Engineer: The target is a Tox-PL domain-containing protein from Microbulbifer: MSTYLVRAEWAIDHVKNTVRIKAGNRAEGINRRQDERVGTNDWITRGRKFARQQFAQRNLQPGLGEADIRAQVAAFSKCGNCTEQSALAFEYLRGRGERGLAWMGLPDQDHMFVVMGLHTQPRDNAFFSIGGGTPQGWGPNAVVCDPWYHEWFLVRDDWNRKIRHILNESGGALLPDGTWCKIQCRAYV

The starting design is an 87-residue minibinder: GISDNRANTIADDLSEAVESGNMERFRDFRERRSEETVRAAVEFIVRVDGKEDAEKLLKAMKKLLDKNNPSEADRKLFELAKKVVRQ

Co-folded model of the target and the binder:
Amino acid sequence: MSTYLVRAEWAIDHVKNTVRIKAGNRAEGINRRQDERVGTNDWITRGRKFARQQFAQRNLQPGLGEADIRAQVAAFSKCGNCTEQSALAFEYLRGRGERGLAWMGLPDQDHMFVVMGLHTQPRDNAFFSIGGGTPQGWGPNAVVCDPWYHEWFLVRDDWNRKIRHILNESGGALLPDGTWCKIQCRAYV
Amino acid sequence: GISDNRANTIADDLSEAVESGNMERFRDFRERRSEETVRAAVEFIVRVDGKEDAEKLLKAMKKLLDKNNPSEADRKLFELAKKVVRQ
């Protein structure tokens, strides 16, 4: 059993059960009363405004600094969507000394998650195709850790199937095989 | 238009690229986003962050472009943002 899978599960448990974060854009959040959803979205907006102000003050390094401030704000407010939840997981793992760790984004699908077990930094603004196999250069031990979707999996075993499920749940249209998707490495340690 | 959640995300992307001085991310933003989407994100910044913060963003954007040999497309995005902030 991959020890990366075990630590990915710990990170998701931290996000869901220690921080106990609430999302404004997931099914369990949608069924709540309208005033509760408005409150969650208001806290997410306040947190993102705070981050933008930190960028303006030039005391926030791109990438690692962004993940840090978003995780801190989300831990305080207990409100966050995929960006905040993946930042929390990333910072949890980084704080435990994890390396080969990336905060990854699918900008056209407006989704973010964590990848573990990397031996080199993934290329920024790379592409993969739906159904086209594992992302090149991630190595044999890469693990996706996705607290928003509540999934963790070994890329070499499950990438094609699981990434399709993640994309459907993040609100994207069903993407046929052969569709090219951009992927960004927002932070790496 | 776009939802407040979407506008907030796009505002973050724009602000991060501009304030970090990352011209590659600024151009990626410009290439991925329609004029309608950019307008909505800048309007969100004006409404939520306030006009003073929006003006600081414009100043940072001009500084970024002046240092990086801006294309006509880069300048058009700046002019759109300026128009929205100062309406």

How does it sit?

Analyst: All structures and binding changes here are computed predictions, not laboratory measurements. Binder helix 1 lies against the target's helices, with its Asp12 forming salt bridges to target Arg48, Arg52 and Arg70. Helix 2 reaches target Asp124, Lys182 and Gln184, while helices 3 and 4 meet target Lys49, Arg52 and Gln53.

Engineer: Which binds more strongly, the starting binder or T9N+D53H+V84I?

Analyst: The variant is predicted to be stronger and becomes the parent sequence. Binder Asn9 keeps threonine's hydrogen bond to target Arg48. In helix 4, His53 trades a hydrogen bond with target Gln53 for packing against it and Arg52. Binder Ile84 makes no lasting contact. No single mutation can take the credit.

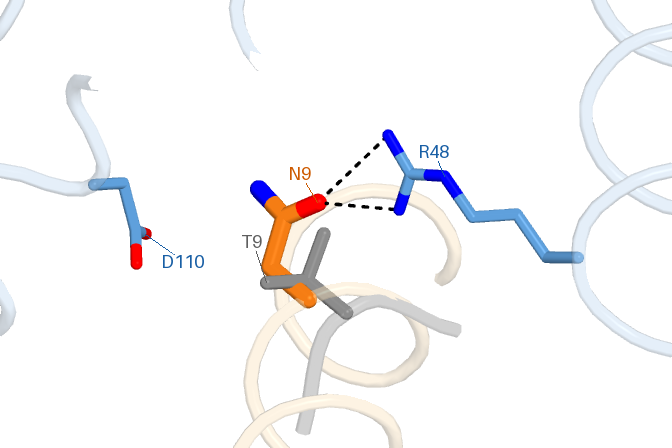
T9N near target Arg48 and Asp110, with the old side chain gray, the new one orange and target residues blue. The close-ups each come from a single predicted structure, whose polar contacts are dashed; the text counts only contacts that most of the models share.

Engineer: How does N9S+D13A+S15F alter the interaction?

Analyst: The predicted interaction is diminished. Binder Ser9 hydrogen-bonds to target Asp110 as well as Arg48, and Phe15 rests on target Arg52 as serine did. However, Ala13 loses a salt bridge to target Arg186, and binder Arg6 loses its own to target Asp110, which may contribute.

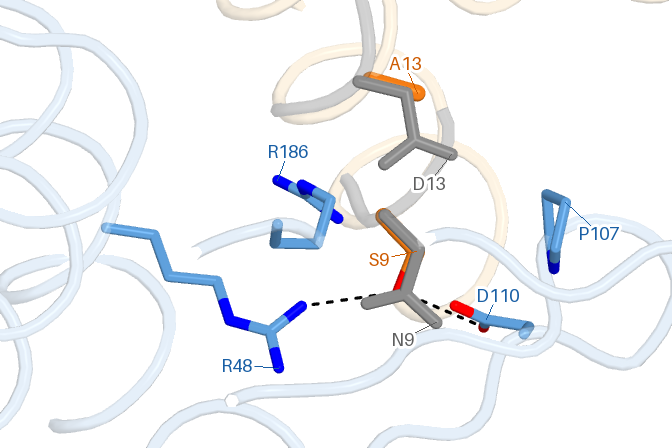
N9S+D13A with target Arg48, Pro107, Asp110 and Arg186.

Engineer: Does D13R enhance affinity over the parent sequence?

Analyst: No, predicted affinity falls. Binder residue 13 switches its salt bridge from target Arg186 to Glu66, but brings positive charge near target Arg70 and Arg186. That repulsion may outweigh binder Glu16's new pairing with Arg186.

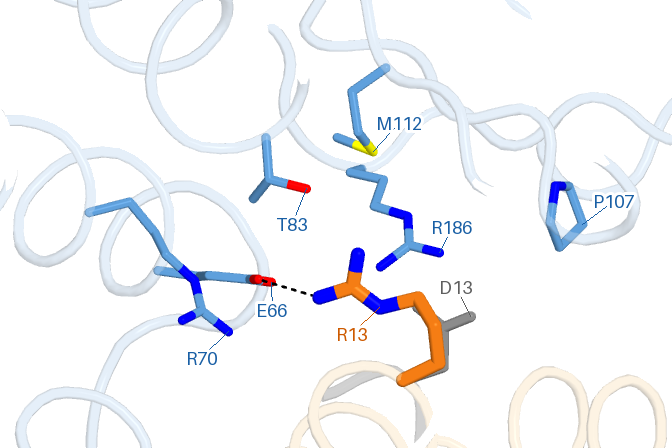
D13R with target Glu66, Arg70 and Arg186.

Engineer: How does A11V+E19R+S20R rank against the parent sequence?

Analyst: The parent sequence is predicted to bind more strongly. Binder Val11 packs more fully on target Arg52, and Arg20 adds a hydrogen bond to target Arg186's backbone. But binder Arg19 keeps target Phe55 while losing Ala56, and binder Ser15 leaves target Arg52. The mutations' effects cannot be separated.

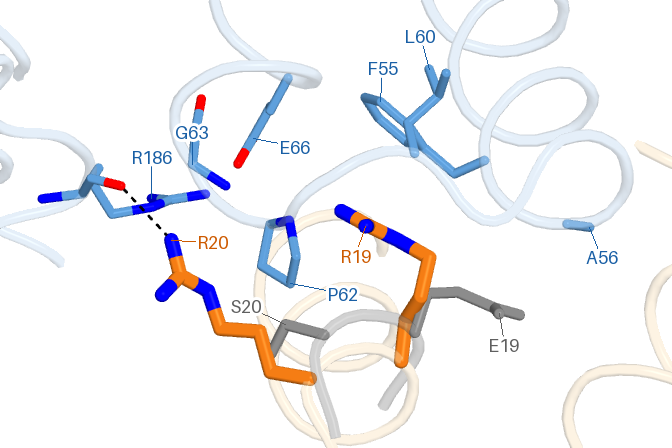
E19R+S20R with target Phe55, Ala56, Pro62 and Arg186.

Engineer: What does N5D+D12K+D49S do to the interaction?

Analyst: Predicted binding drops sharply, with no reliable bound arrangement. Binder Asn5 only grazed the target, but Asp12 paired with target Arg48, Arg52 and Arg70, and binder Asp49 with Arg52. Removing both acids and placing lysine among arginines plausibly turns attraction into repulsion.

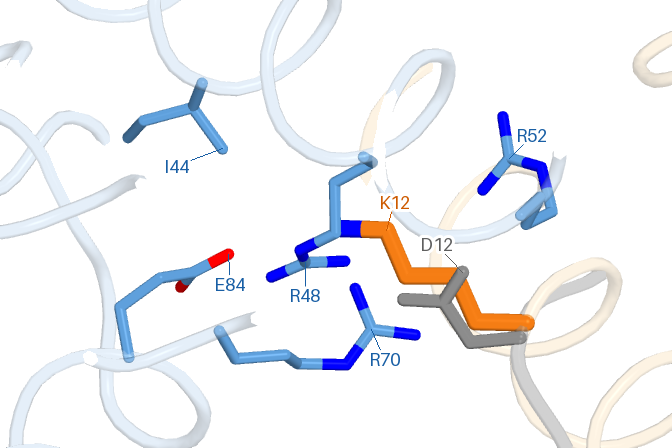
D12K laid onto the earlier design's pose, with target Arg48, Arg52 and Arg70.

Engineer: Does D13E improve affinity?

Analyst: Yes, predicted affinity rises greatly, and the mutation joins the parent sequence. Glutamate keeps the charge and adds a methylene of reach. Yet binder Glu13 only brushes target Pro107, whereas aspartate formed a salt bridge with target Arg186, so the contacts do not explain the gain.

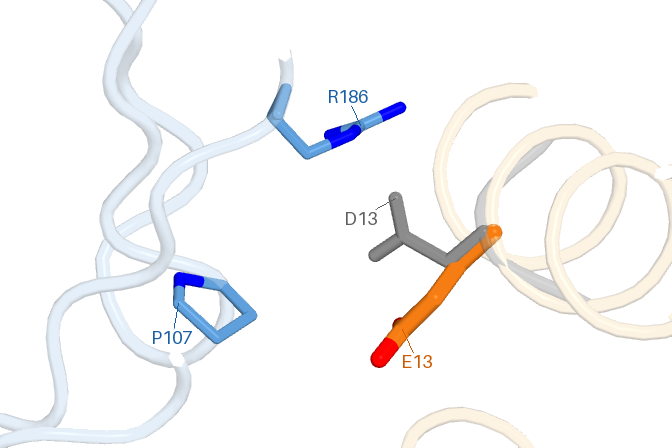
D13E with target Pro107 and Arg186.

Engineer: Which is stronger, R6N+E16R+V48D or the parent sequence?

Analyst: The parent sequence, by a wide predicted margin, and the variant's placement is uncertain. Binder Arg6 paired with target Asp110, Glu16 lay against target Glu66, and Val48 made a backbone hydrogen bond with target Lys49. Arginine near Glu66 looks attractive, but losing a salt bridge and charging a hydrophobic position could mask any benefit.

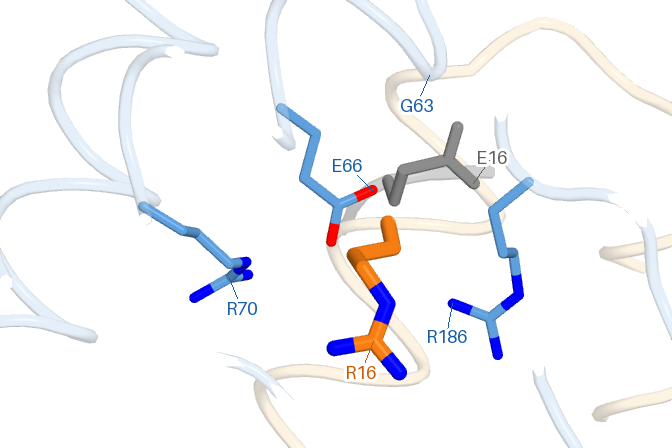
E16R with target Gly63, Glu66, Arg70 and Arg186.

Engineer: How does N8E change the interaction?

Analyst: It is predicted to be far weaker, with no dependable pose. Binder Asn8 packed against target Arg48 and hydrogen-bonded to Arg52. An acid might seem suited to those arginines, so the compact amide's fit probably matters more than charge.

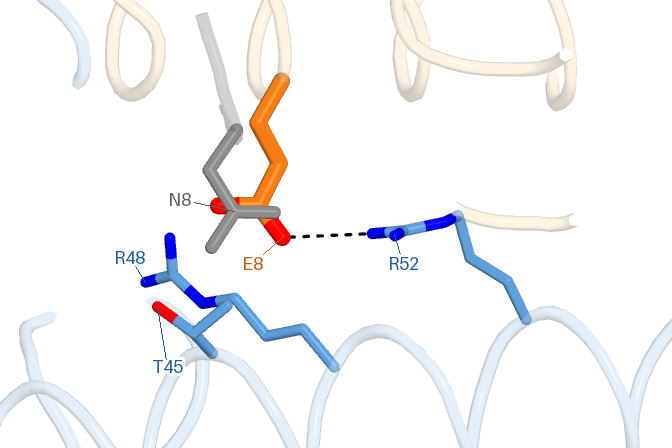
N8E with target Thr45, Arg48 and Arg52.

Engineer: Does N9R raise affinity?

Analyst: No, predicted affinity is much lower. Binder Arg9 gains a salt bridge to target Asp110 but gives up the hydrogen bond to target Arg48. The new ion pair apparently cannot replace a short polar side chain engaging that arginine.

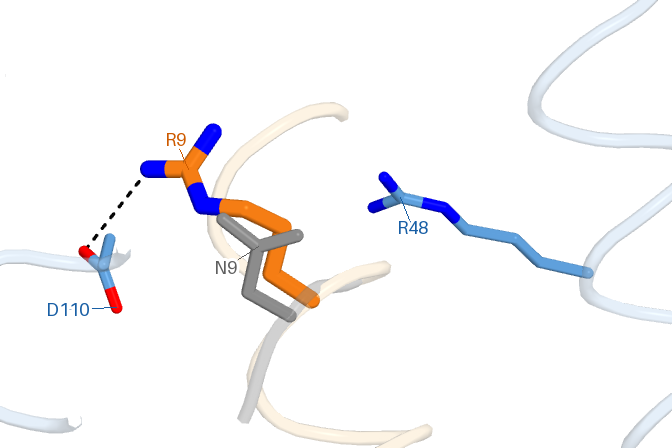
N9R with target Arg48 and Asp110.

Engineer: Rank E19K+D28Q+V48E against the parent sequence.

Analyst: The parent sequence is expected to bind far more strongly, and the variant cannot be placed confidently. Binder Glu19 lay on target Phe55 and Ala56, Asp28 engaged target Lys182 and Gln184, and Val48 met target Lys49. Neutral glutamine cannot keep the Lys182 salt bridge, though any of these mutations could be responsible.

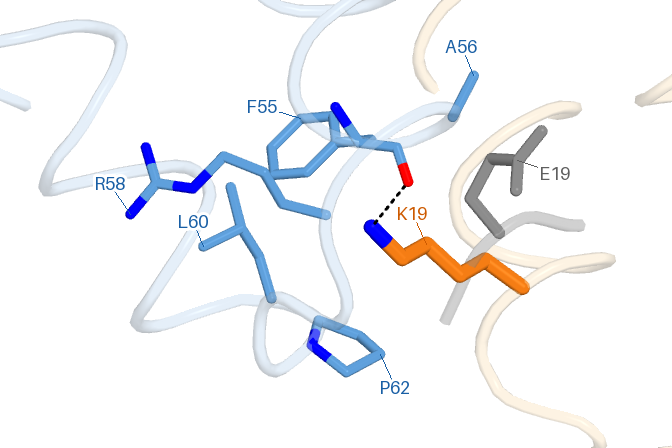
E19K with target Phe55, Ala56 and Arg58.

Engineer: What is the effect of S15I?

Analyst: Modelled binding is greatly diminished. Binder Ile15 still touches target Arg52, but binder Ala11, Asp12 and Glu16 lose their packing against target Arg52, Arg70 and Glu66, respectively. The branched side chain may keep helix 1 from seating closely.

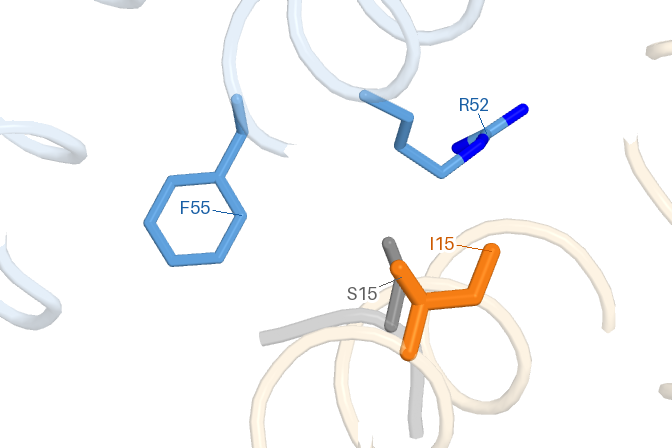
S15I with target Arg52 and Phe55.

Engineer: Does E13S show enhanced affinity?

Analyst: No, computed affinity falls steeply. Binder residue 13 loses its light touch on target Pro107, and binder Asp12 and Glu16 lose packing against target Arg70 and Glu66. Glutamate may help through longer-range attraction to the target's arginines, which serine cannot supply.

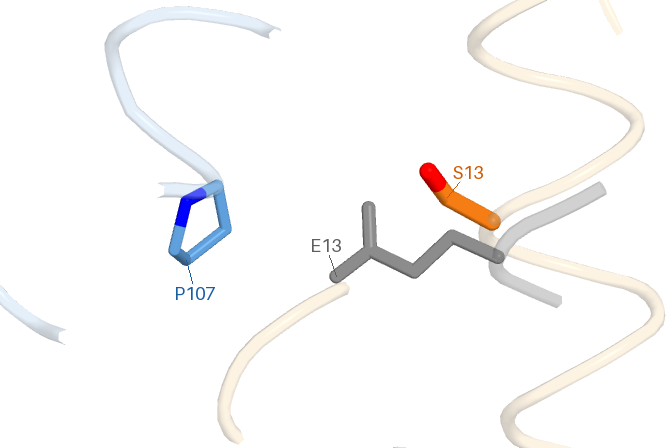
E13S with target Pro107.

Engineer: Which binds more tightly, R25Y or the parent sequence?

Analyst: The predictions strongly favor the parent sequence. In helix 2, binder Arg25 formed a salt bridge with target Asp124 and lay against Gln184. Tyrosine merely grazes Asp124, suggesting that the positive charge is useful despite target Arg186 nearby.

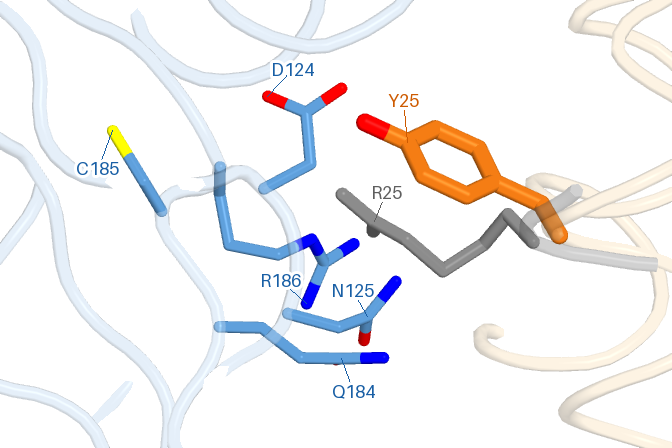
R25Y with target Asp124, Gln184 and Arg186.

Engineer: How does N8L+D12E+H53F affect the interaction?

Analyst: It is predicted to weaken greatly, leaving no trustworthy pose. Leucine cannot reproduce binder Asn8's hydrogen bond to target Arg52, Glu12 lengthens the acid among the target's arginines, and Phe53 replaces a histidine resting on target Gln53. This variant alone cannot apportion the loss.

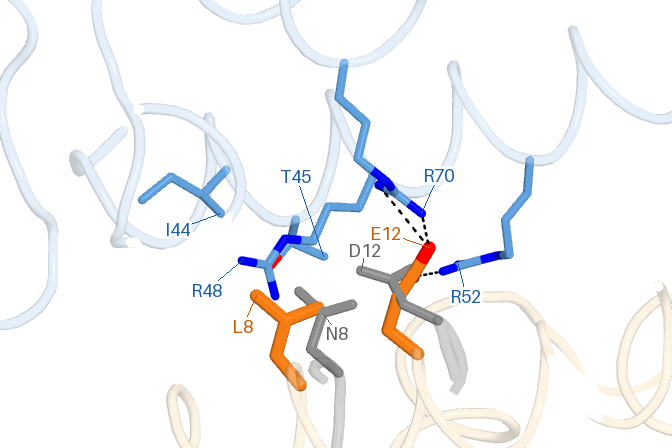
N8L+D12E with target Thr45, Arg48, Arg52 and Arg70.

Engineer: Does D12E alone enhance affinity?

Analyst: No, predicted affinity is far lower, again without a reliable pose. The charge is unchanged, so binder Asp12's bridges to target Arg48, Arg52 and Arg70 probably depend on its shorter length.

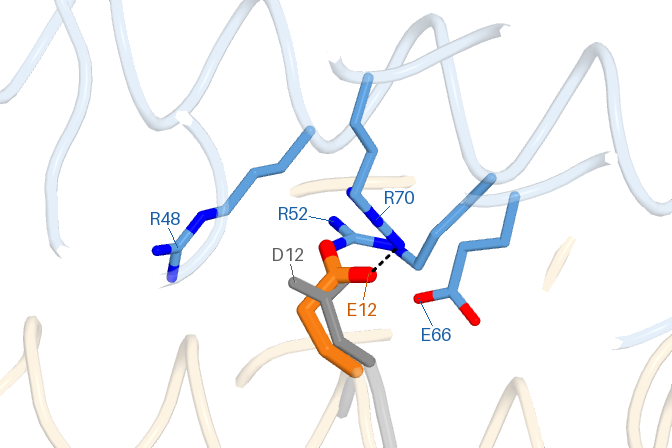
D12E with target Arg48, Arg52, Glu66 and Arg70.

Engineer: Where does N9L rank against the parent sequence?

Analyst: Far below it in predicted binding, with its placement unresolved. Leucine is close to asparagine in size but cannot make binder Asn9's hydrogen bond to target Arg48. As with N9R, losing that bond is a plausible cause.

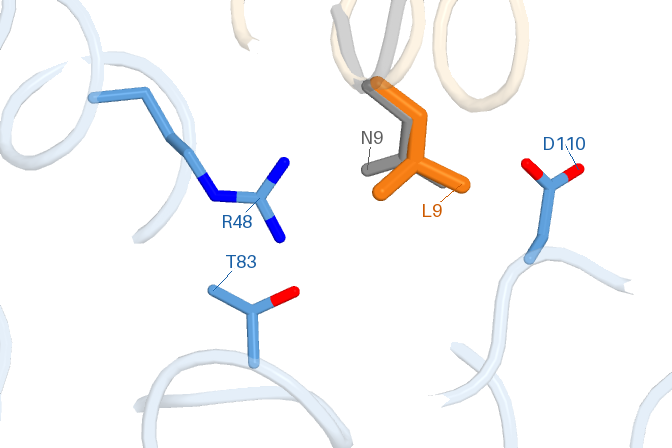
N9L laid onto the earlier design's pose, with target Arg48, Thr83 and Asp110.

Engineer: How does E19F alter the interaction?

Analyst: The predicted interaction is enhanced, and the mutation is kept. Binder Phe19 lies against target Phe55 and Ala56, as glutamate did. An aromatic ring likely suits this nonpolar patch better than a carboxylate, which is costly to shield from water.

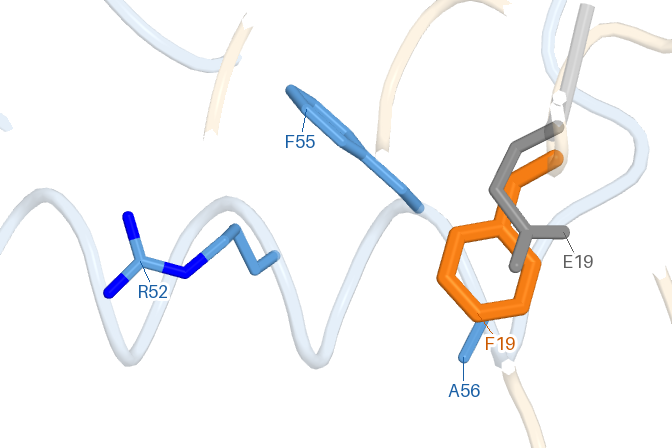
E19F with target Arg52, Phe55 and Ala56.

Engineer: Which design is best overall?

Analyst: T9N+D13E+E19F+D53H+V84I, which has a confidently modelled interface and is predicted to bind far better than the start: GISDNRANNIADELSEAVFSGNMERFRDFRERRSEETVRAAVEFIVRVDGKEHAEKLLKAMKKLLDKNNPSEADRKLFELAKKIVRQ

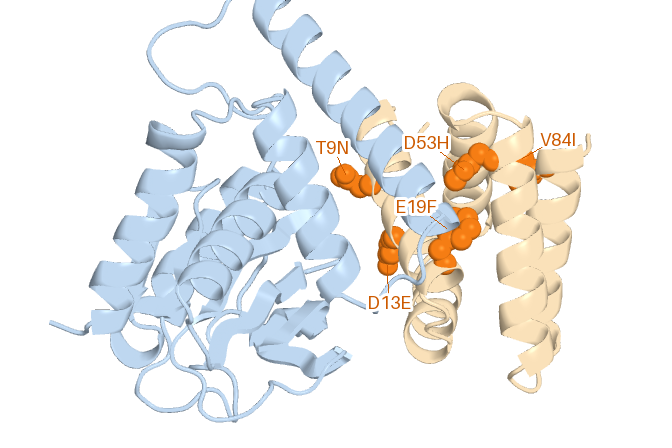
The final complex, with the target pale blue, the binder pale orange and side chains that differ from the start as orange spheres.

Engineer: What does this target want from a binder?

Analyst: The predictions favor a helix fitted closely to target Arg48, Arg52 and Arg70. On the binder, that means aspartate at 12, asparagine at 8, a short hydrogen-bonding residue such as asparagine at 9, and a small one at 15. They also favor glutamate at 13, for unclear reasons, phenylalanine at 19 against target Phe55 and Ala56, and arginine at 25 facing target Asp124. Binder Arg6, Asp28 and Asp49 supply further salt bridges, though none is tested alone.

The changes to avoid are lengthening the acid at 12, removing it at 13, adding one at 8, putting bulk at 15 and giving up residue 9's hydrogen bond. Complementary charge appears to help only where the side chain also fits.